The target is a DUF4192 family protein from Actinomycetes.

Target sequence: MKPNLERIPGDRDWVAQAILARVPHRVDQGFLDSLDPSDSLALGRYGARLATLALREASIDLLRRSLLATALACCLQPDDERDVMVGLALPWIVAQRLGASSAAVFGTVADGLPDGPIATLMKDFGARKDITLAAFGWELLATTDGPDFRPLL

Starting minibinder sequence: MSKKEKKKFLKEVKKLLKKLKKTSKKDDEEFVDSYVELVDFILDNPNGDFAKKIFVVVLIKIYKILN

Predicted complex (target, then binder):
Amino acid sequence: MKPNLERIPGDRDWVAQAILARVPHRVDQGFLDSLDPSDSLALGRYGARLATLALREASIDLLRRSLLATALACCLQPDDERDVMVGLALPWIVAQRLGASSAAVFGTVADGLPDGPIATLMKDFGARKDITLAAFGWELLATTDGPDFRPLL
Amino acid sequence: MSKKEKKKFLKEVKKLLKKLKKTSKKDDEEFVDSYVELVDFILDNPNGDFAKKIFVVVLIKIYKILN
């Protein structure tokens, strides 16, 4: 009899859900070391899904859970600042749309993480105001020979 | 990146943003797939400074899409 692999229910979500169910109140390096770094993609995708759900449900709790999933993804694959900004962008946008204090929401999740570059960048990213991120990017373009972003605007 | 390569890259980003706008009104799973596709495309750019600047501009568009 051939093994009939049951379809894993939502493999992009199921793995991340299982990890999030066992996250301790404070994440230490031991917990991070217990995780498979290849699960970072599943965590990041689920974080994005939770952010969209948080927006539809107007739920700060879901937003914090989105941030936790995204933060774990970043911790498992700590790349340069670019990857952290990309991973945190959707939850940040959702915080603005919900009228939530992104500084408070990001800071609370970051306080539960090990000290380090991810926790630091989350606090810095959460402290960005409204569309100042976009204005900062526009100001940067105006002062350097950067790419022309006007076709995207 | 050459001027031609930048134009091709930005054209594809615009296409992916249009797809994201369509999926934002449909299904969360399709939206997430579109979002990840857009992010992966930007992250695949070997010029990190360029990708970061593009991503900042894309954030403005995503903010408007989620309006």

All structures and outcomes here are computational predictions, and real binding may differ.

The first mutant is V39L/G48P/F55M/L66F. Binder Val39 (helix 2) rests on target Val86, loop residue Gly48 grazes target Arg82, and in helix 3, Phe55 covers target Met85, Val86 and Ala89 while Leu66 meets target Leu55 and Arg97. The mutant is inferior by the score, so the starting design remains the incumbent. No reliable pose emerges, and the reshaped hydrophobic contacts or the rigid proline could be responsible.

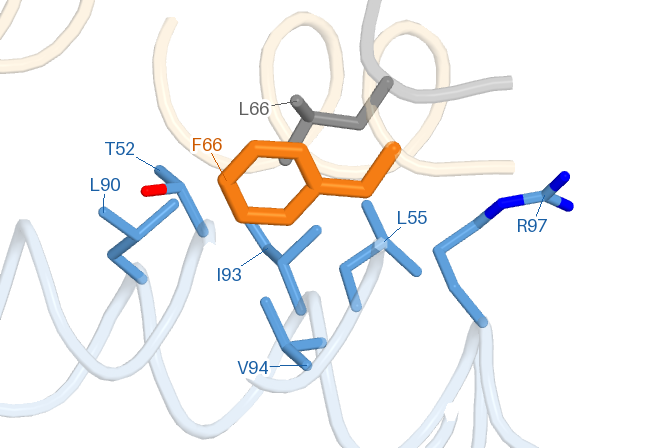
L66F near target Leu55, Ile93 and Arg97, with the old side chain gray, the new one orange and target residues blue. These views use one predicted model apiece and draw its polar contacts as dashes; the text counts only contacts that most of the models share.

In D28N/F31Y/Y35A/L59R, the binder's original residues touch target Arg56 (a salt bridge), Thr52, Ala48/Val86/Leu90 and Ala89, respectively. The score rates it inferior. Its placement is uncertain, but losing an aromatic ring and putting a charge against a nonpolar surface are plausible costs.

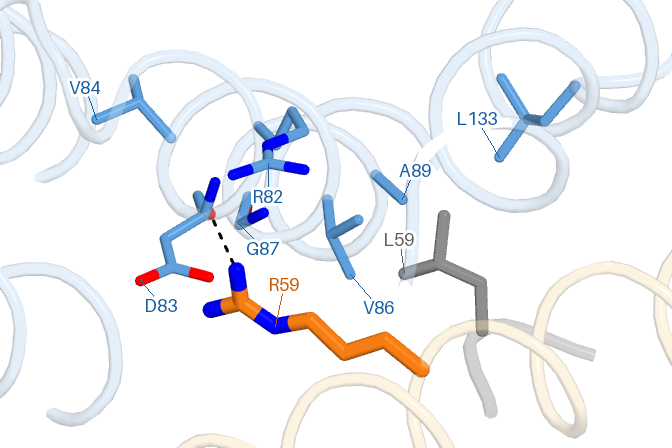
L59R with target Val86, Ala89 and Leu133.

L43A/V58I/I62L alters binder Leu43, which lies against target Arg82 and Val86, Val58, which has no stable partner, and Ile62, which contacts target Ile93. This mutant is inferior and cannot be placed with confidence. Alanine may be too short to replace the leucine's packing.

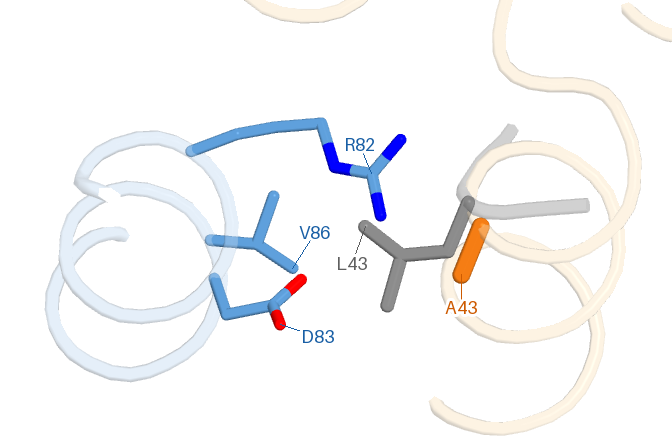
L43A beside target Arg82, Asp83 and Val86.

F31H/F50M/L59M/N67E replaces the binder's contacts with target Thr52 (Phe31), Ala89 (Leu59) and Arg97 (Asn67, a hydrogen bond), while Phe50 has no consistent contact. The result is inferior by the score. Glutamate could in principle pair with the arginine, but no dependable pose shows this or identifies the cause.

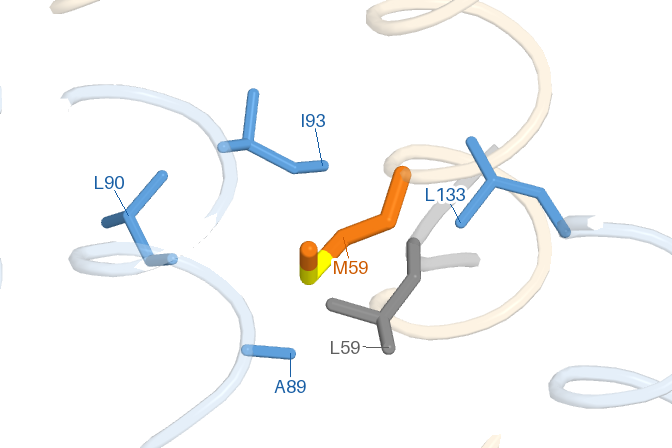
L59M among target Ala89, Leu90, Ile93 and Leu133.

V32L/L43D/V56N changes three hydrophobic binder residues: Val32 against target Ala48 and Arg49, Leu43 against target Arg82 and Val86, and Val56 against target Gly137. It proves inferior, with its docking unresolved. The two polar replacements may be costly to shield from water.

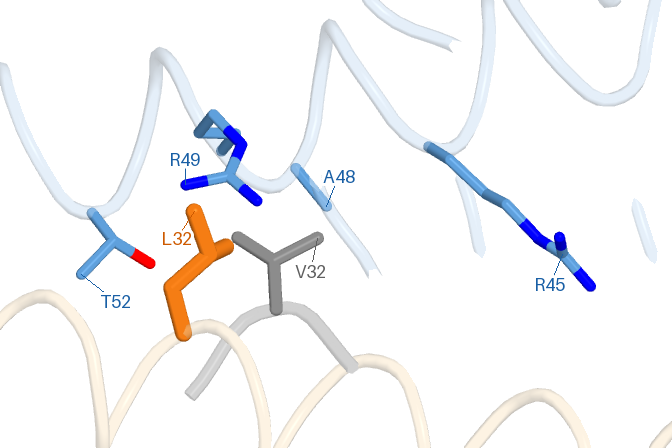
V32L near target Arg45, Ala48 and Arg49.

F50R/K53L/L66R/N67R involves the binder's unengaged Phe50, Lys53 on target Phe149, Leu66 on target Leu55, and Asn67, bonded to target Arg97. By the score, the incumbent is superior. The mutant finds no convincing pose, perhaps because two of its new arginines would repel target Arg97.

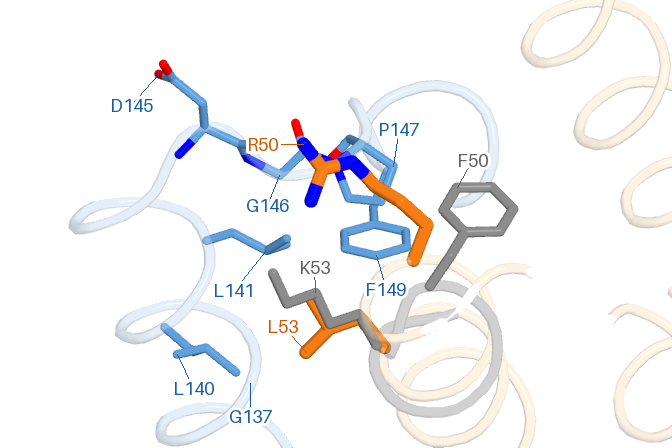
K53L and F50R near target Leu141, Pro147 and Phe149.

D28Q/E29D/V56I/N67Q alters the salt bridges from binder Asp28 and Glu29 to target Arg56 and Arg12, plus the contacts with target Gly137 and Arg97. Though chemically mild, the set is inferior and leaves the pose in doubt. Neutralizing one acid and shortening the other may weaken both ion pairs.

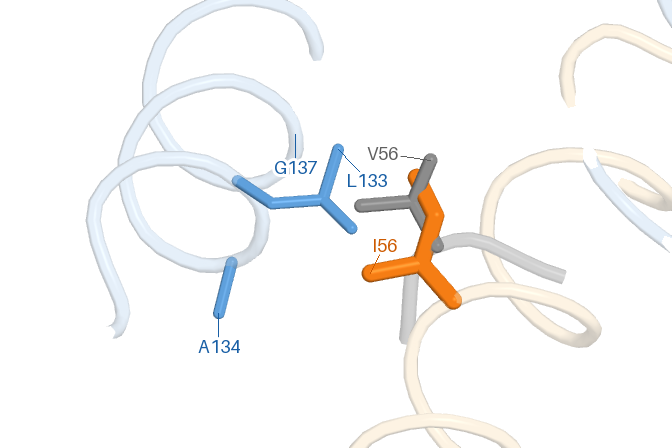
V56I with target Leu133, Ala134 and Gly137.

In N45Y/F55M/L59Y/Y63M, binder loop residue Asn45 only brushes target Arg82, whereas Phe55, Leu59 and Tyr63 line a target helix from Met85 to Arg97. The mutant scores as inferior. No trustworthy complex results, possibly because relocating the aromatic rings spoils the fit along that helix.

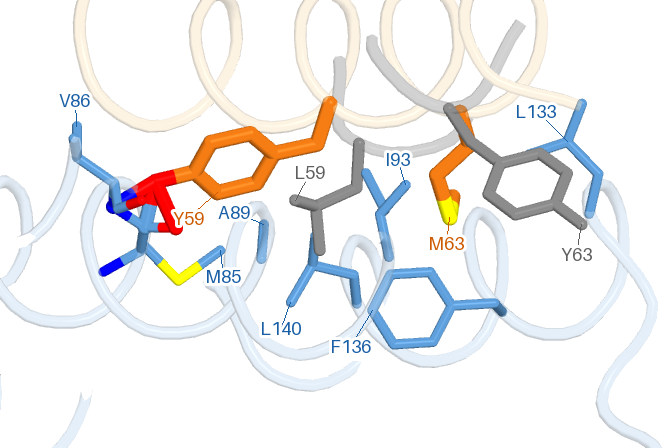
Y63M and L59Y near target Ala89, Ile93 and Leu133.

K14V/A51Y/K61W/L66V changes two marginal binder contacts, Lys14 near target Pro151 and Leu152 and Ala51 near target Arg82. It also replaces Lys61, hydrogen-bonded to the backbone of target Leu152 and Leu153, and Leu66, against target Leu55. The score is inferior and the orientation unsettled. The added rings may crowd the interface.

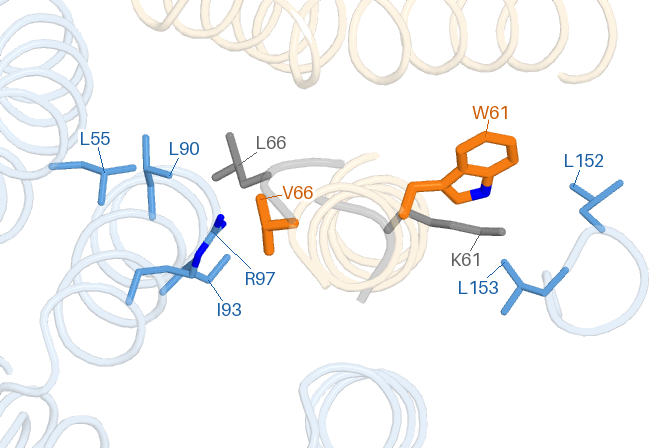
L66V and K61W with target Leu55, Arg97, Leu152 and Leu153.

The single substitution K52E reverses the charge of binder Lys52, the helix 3 salt-bridge partner of target Glu81. This alone makes the design inferior, with no credible pose. Repulsion between the two acids is a likely reason.

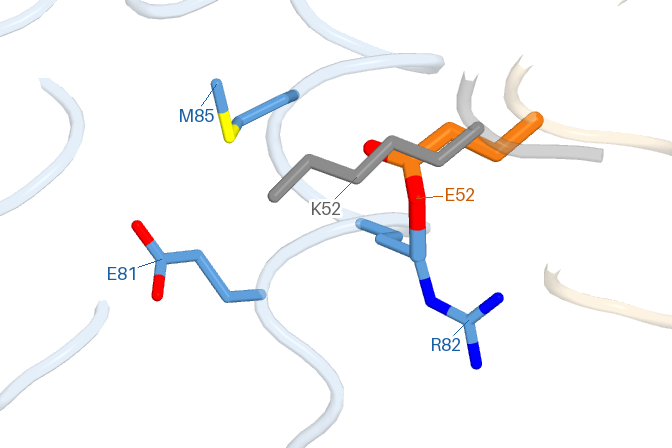
K52E beside target Glu81, Arg82 and Met85.

F50N replaces a binder helix 3 phenylalanine that has no steady hold on the target. The score is essentially unchanged, and the substitution is not retained. Asn50 and binder Lys6 now meet target Pro147, while binder Leu10 and Val56 reach target Phe149 and Phe136. Losses elsewhere, including the salt bridge to target Glu81, may offset these gains.

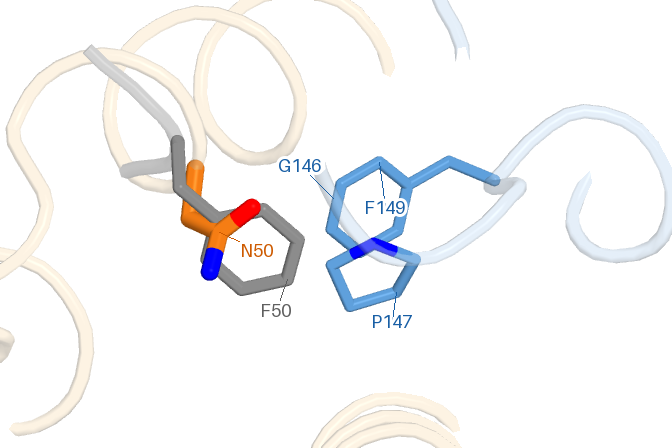
F50N near target Gly146, Pro147 and Phe149.

V13L/L17F/D33L/V57I alters binder Val13 (helix 1) on target Leu152, the unengaged Leu17, Asp33, paired with target Arg12 and Arg45, and Val57 on target Phe149, Leu152 and Leu153. The combination is inferior and gives no clear pose. Removing an acid that serves two arginines is one probable cost.

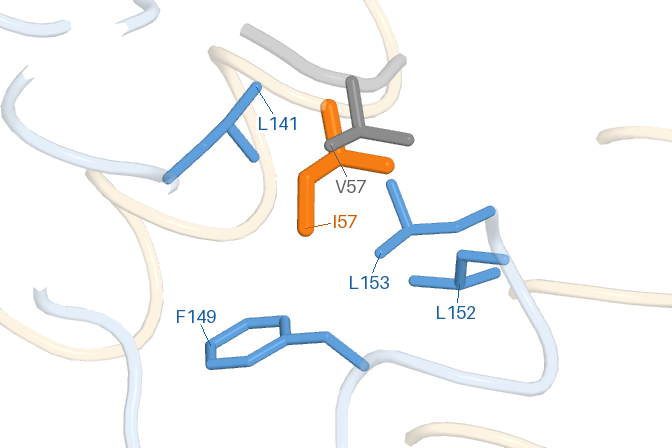
V57I among target Phe149, Leu152 and Leu153.

V57H changes only that helix 3 valine, which sits against target Phe149, Leu152 and Leu153. The mutant is superior by the score and becomes the incumbent. His57 keeps both leucines but not the phenylalanine, and binder Lys52 loses its salt bridge to target Glu81, so that pair appears dispensable. A partly polar ring may suit the target's C-terminal end, although the contacts do not explain the gain.

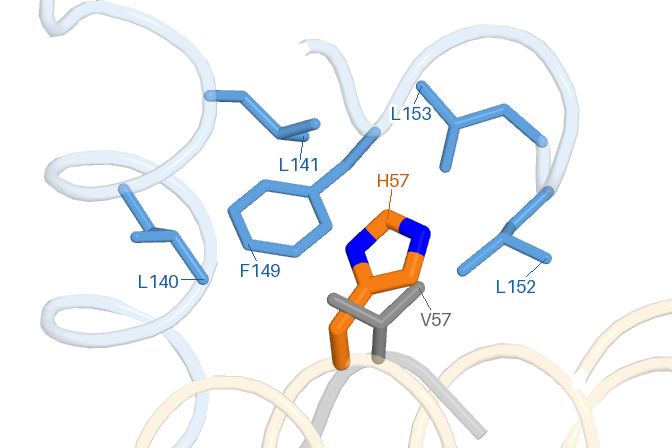
V57H with target Leu141, Phe149, Leu152 and Leu153.

Y35F/D44N/H57V/I62L reverts binder His57, now on target Leu152 and Leu153, and removes the hydroxyl of Tyr35, which bonds to target Val86's backbone and contacts target Leu90. Asp44 skims target Arg82, and Ile62 meets target Ile93. The mutant is inferior and lacks a reliable placement. The reversion probably contributes, as may the missing hydroxyl.

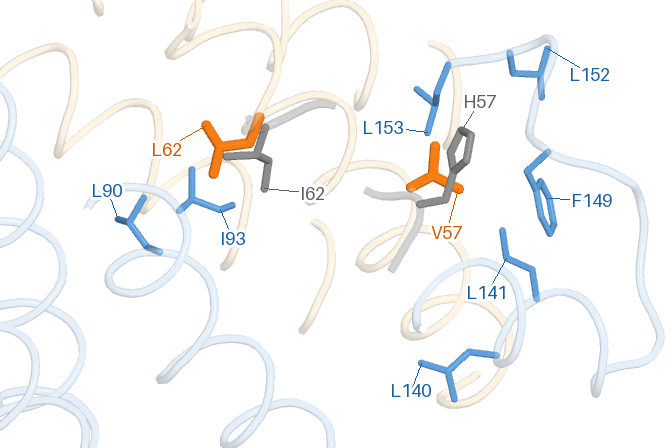
H57V and I62L near target Ile93, Leu152 and Leu153.

D28E/K52A/K64E lengthens binder Asp28, paired with target Arg56, and removes two lysines that lightly touch target Glu81 and Arg97. It is far inferior by the score, with no settled pose. The longer acid or the more negative overall charge may be poorly tolerated.

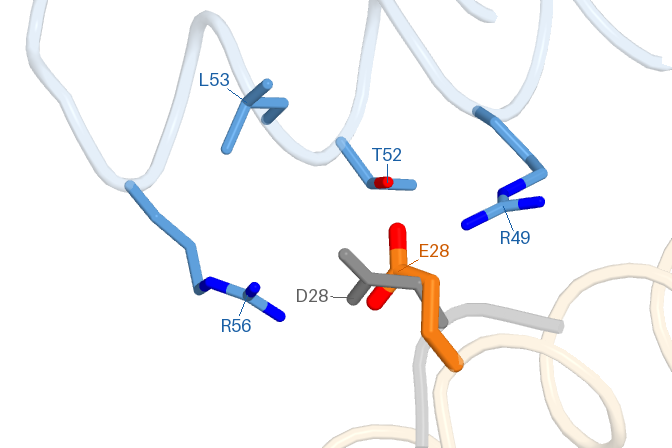
D28E beside target Arg49, Thr52 and Arg56.

V36M/N45F/G48D/K53Q changes binder residues that are now largely unengaged, with only Asn45 grazing target Arg82. The score finds it superior, and all four substitutions carry forward. In a shifted pose, Met36 lies on target Arg45 and Gln53 brushes target Leu141. Target Arg82 gains a salt bridge from Asp48 and a hydrogen bond with the Phe45 backbone. Recruiting idle positions may explain the gain, though no substitution can be credited individually.

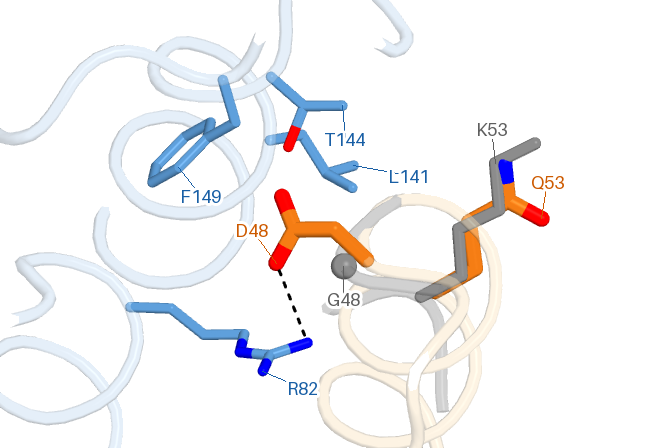
K53Q and G48D with target Arg82, Leu141 and Phe149.

D33I/Y35S/L59M/Y63S replaces four well-connected binder residues. Asp33 pairs with target Arg12 and Arg45, Tyr35 contacts target Ala48 and Leu90, Leu59 meets target Ala89 and Phe136, and Tyr63 spans target Ile93, Gln96, Arg97 and Leu133. The mutant is far inferior and cannot be positioned reliably. Losing two rings and two salt bridges probably removes too much of the interface.

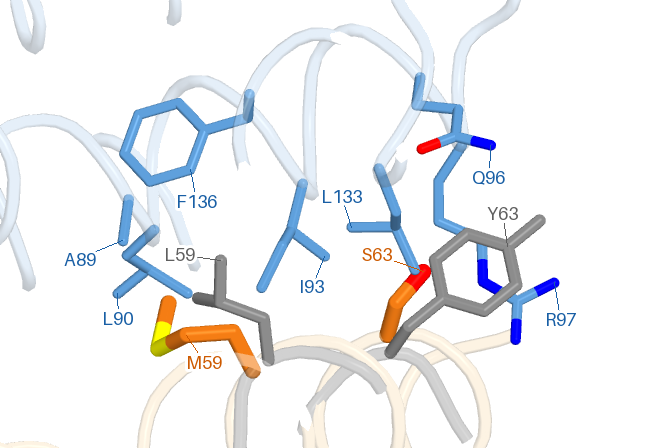
Y63S and L59M near target Ala89, Ile93, Arg97 and Leu133.

In V39R/K52R/I60E, binder Val39 rests on target Val86, Lys52 now contacts target Arg82 and Leu140 and bonds to target Thr143, and Ile60 skims target Leu133. This mutant is superior by the score and replaces the incumbent. Arg39 retains target Val86, presumably through its aliphatic stem, while Arg52 makes only glancing contacts and Glu60 none that persist. Binder Asp48 loses its salt bridge, but Met36 reaches target Gly44 and Gln53 bonds to the backbone of target Pro147 and Phe149. The benefit may therefore be indirect.

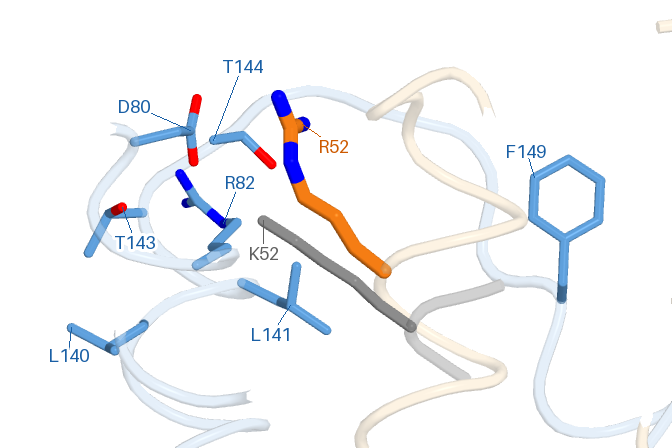
K52R near target Asp80, Arg82 and Leu141.

K6R/F50A/E60S/Y63L alters binder Lys6 and Phe50, both now against target Phe149, the unengaged Glu60, and Tyr63, on target Ile93 and Arg97. Its score is far inferior. Arg6, Ala50 and Ser60 make only faint contacts, and Leu63 keeps the tyrosine's neighbors without the backbone hydrogen bond to target Arg97. Contacts with target Gly44 and Leu153 also disappear. Weaker packing around target Phe149 and the lost bond are plausible causes.

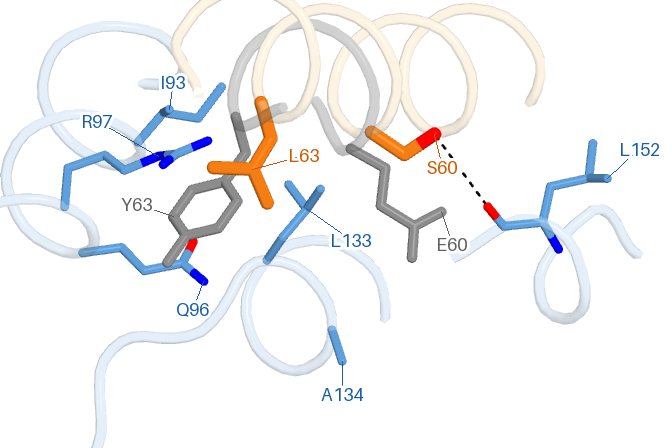
Y63L and E60S with target Ile93, Arg97 and Leu133.

The best design carries V36M/V39R/N45F/G48D/K52R/K53Q/V57H/I60E. It is far superior to the start by the score, with a confidently predicted interface.

Final sequence: MSKKEKKKFLKEVKKLLKKLKKTSKKDDEEFVDSYMELRDFILDFPNDDFARQIFVHVLEKIYKILN

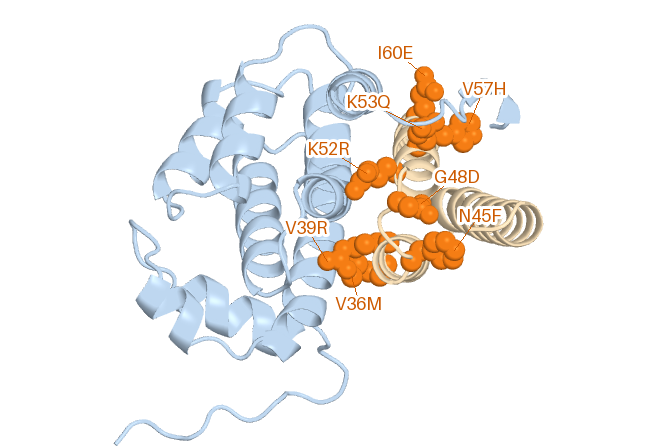
The final complex, with the target pale blue, the binder pale orange and substituted side chains as orange spheres.

The predictions favor a hydrophobic face formed by binder helices 2 and 3. Tyr35, Leu43, Phe55, Leu59, Ile62 and Tyr63 cover the target helix bearing Val86, Ala89, Leu90 and Ile93, while binder Phe31, Val32 and Leu66 meet target Thr52, Ala48 and Leu55. Acids at binder positions 28, 29 and 33 complement target Arg56, Arg12 and Arg45. Along the target's C-terminal stretch, the preferred binder residues are histidine at 57, the only gain isolated to one substitution, and glutamine at 53 for backbone hydrogen bonds. Long side chains at binder positions 36 and 39 also fit.

The predictions disfavor an acid at binder position 52. On the weaker evidence of combined substitutions, they also argue against shrinking the interface tyrosines, neutralizing the three acids, or reshaping the central hydrophobic residues.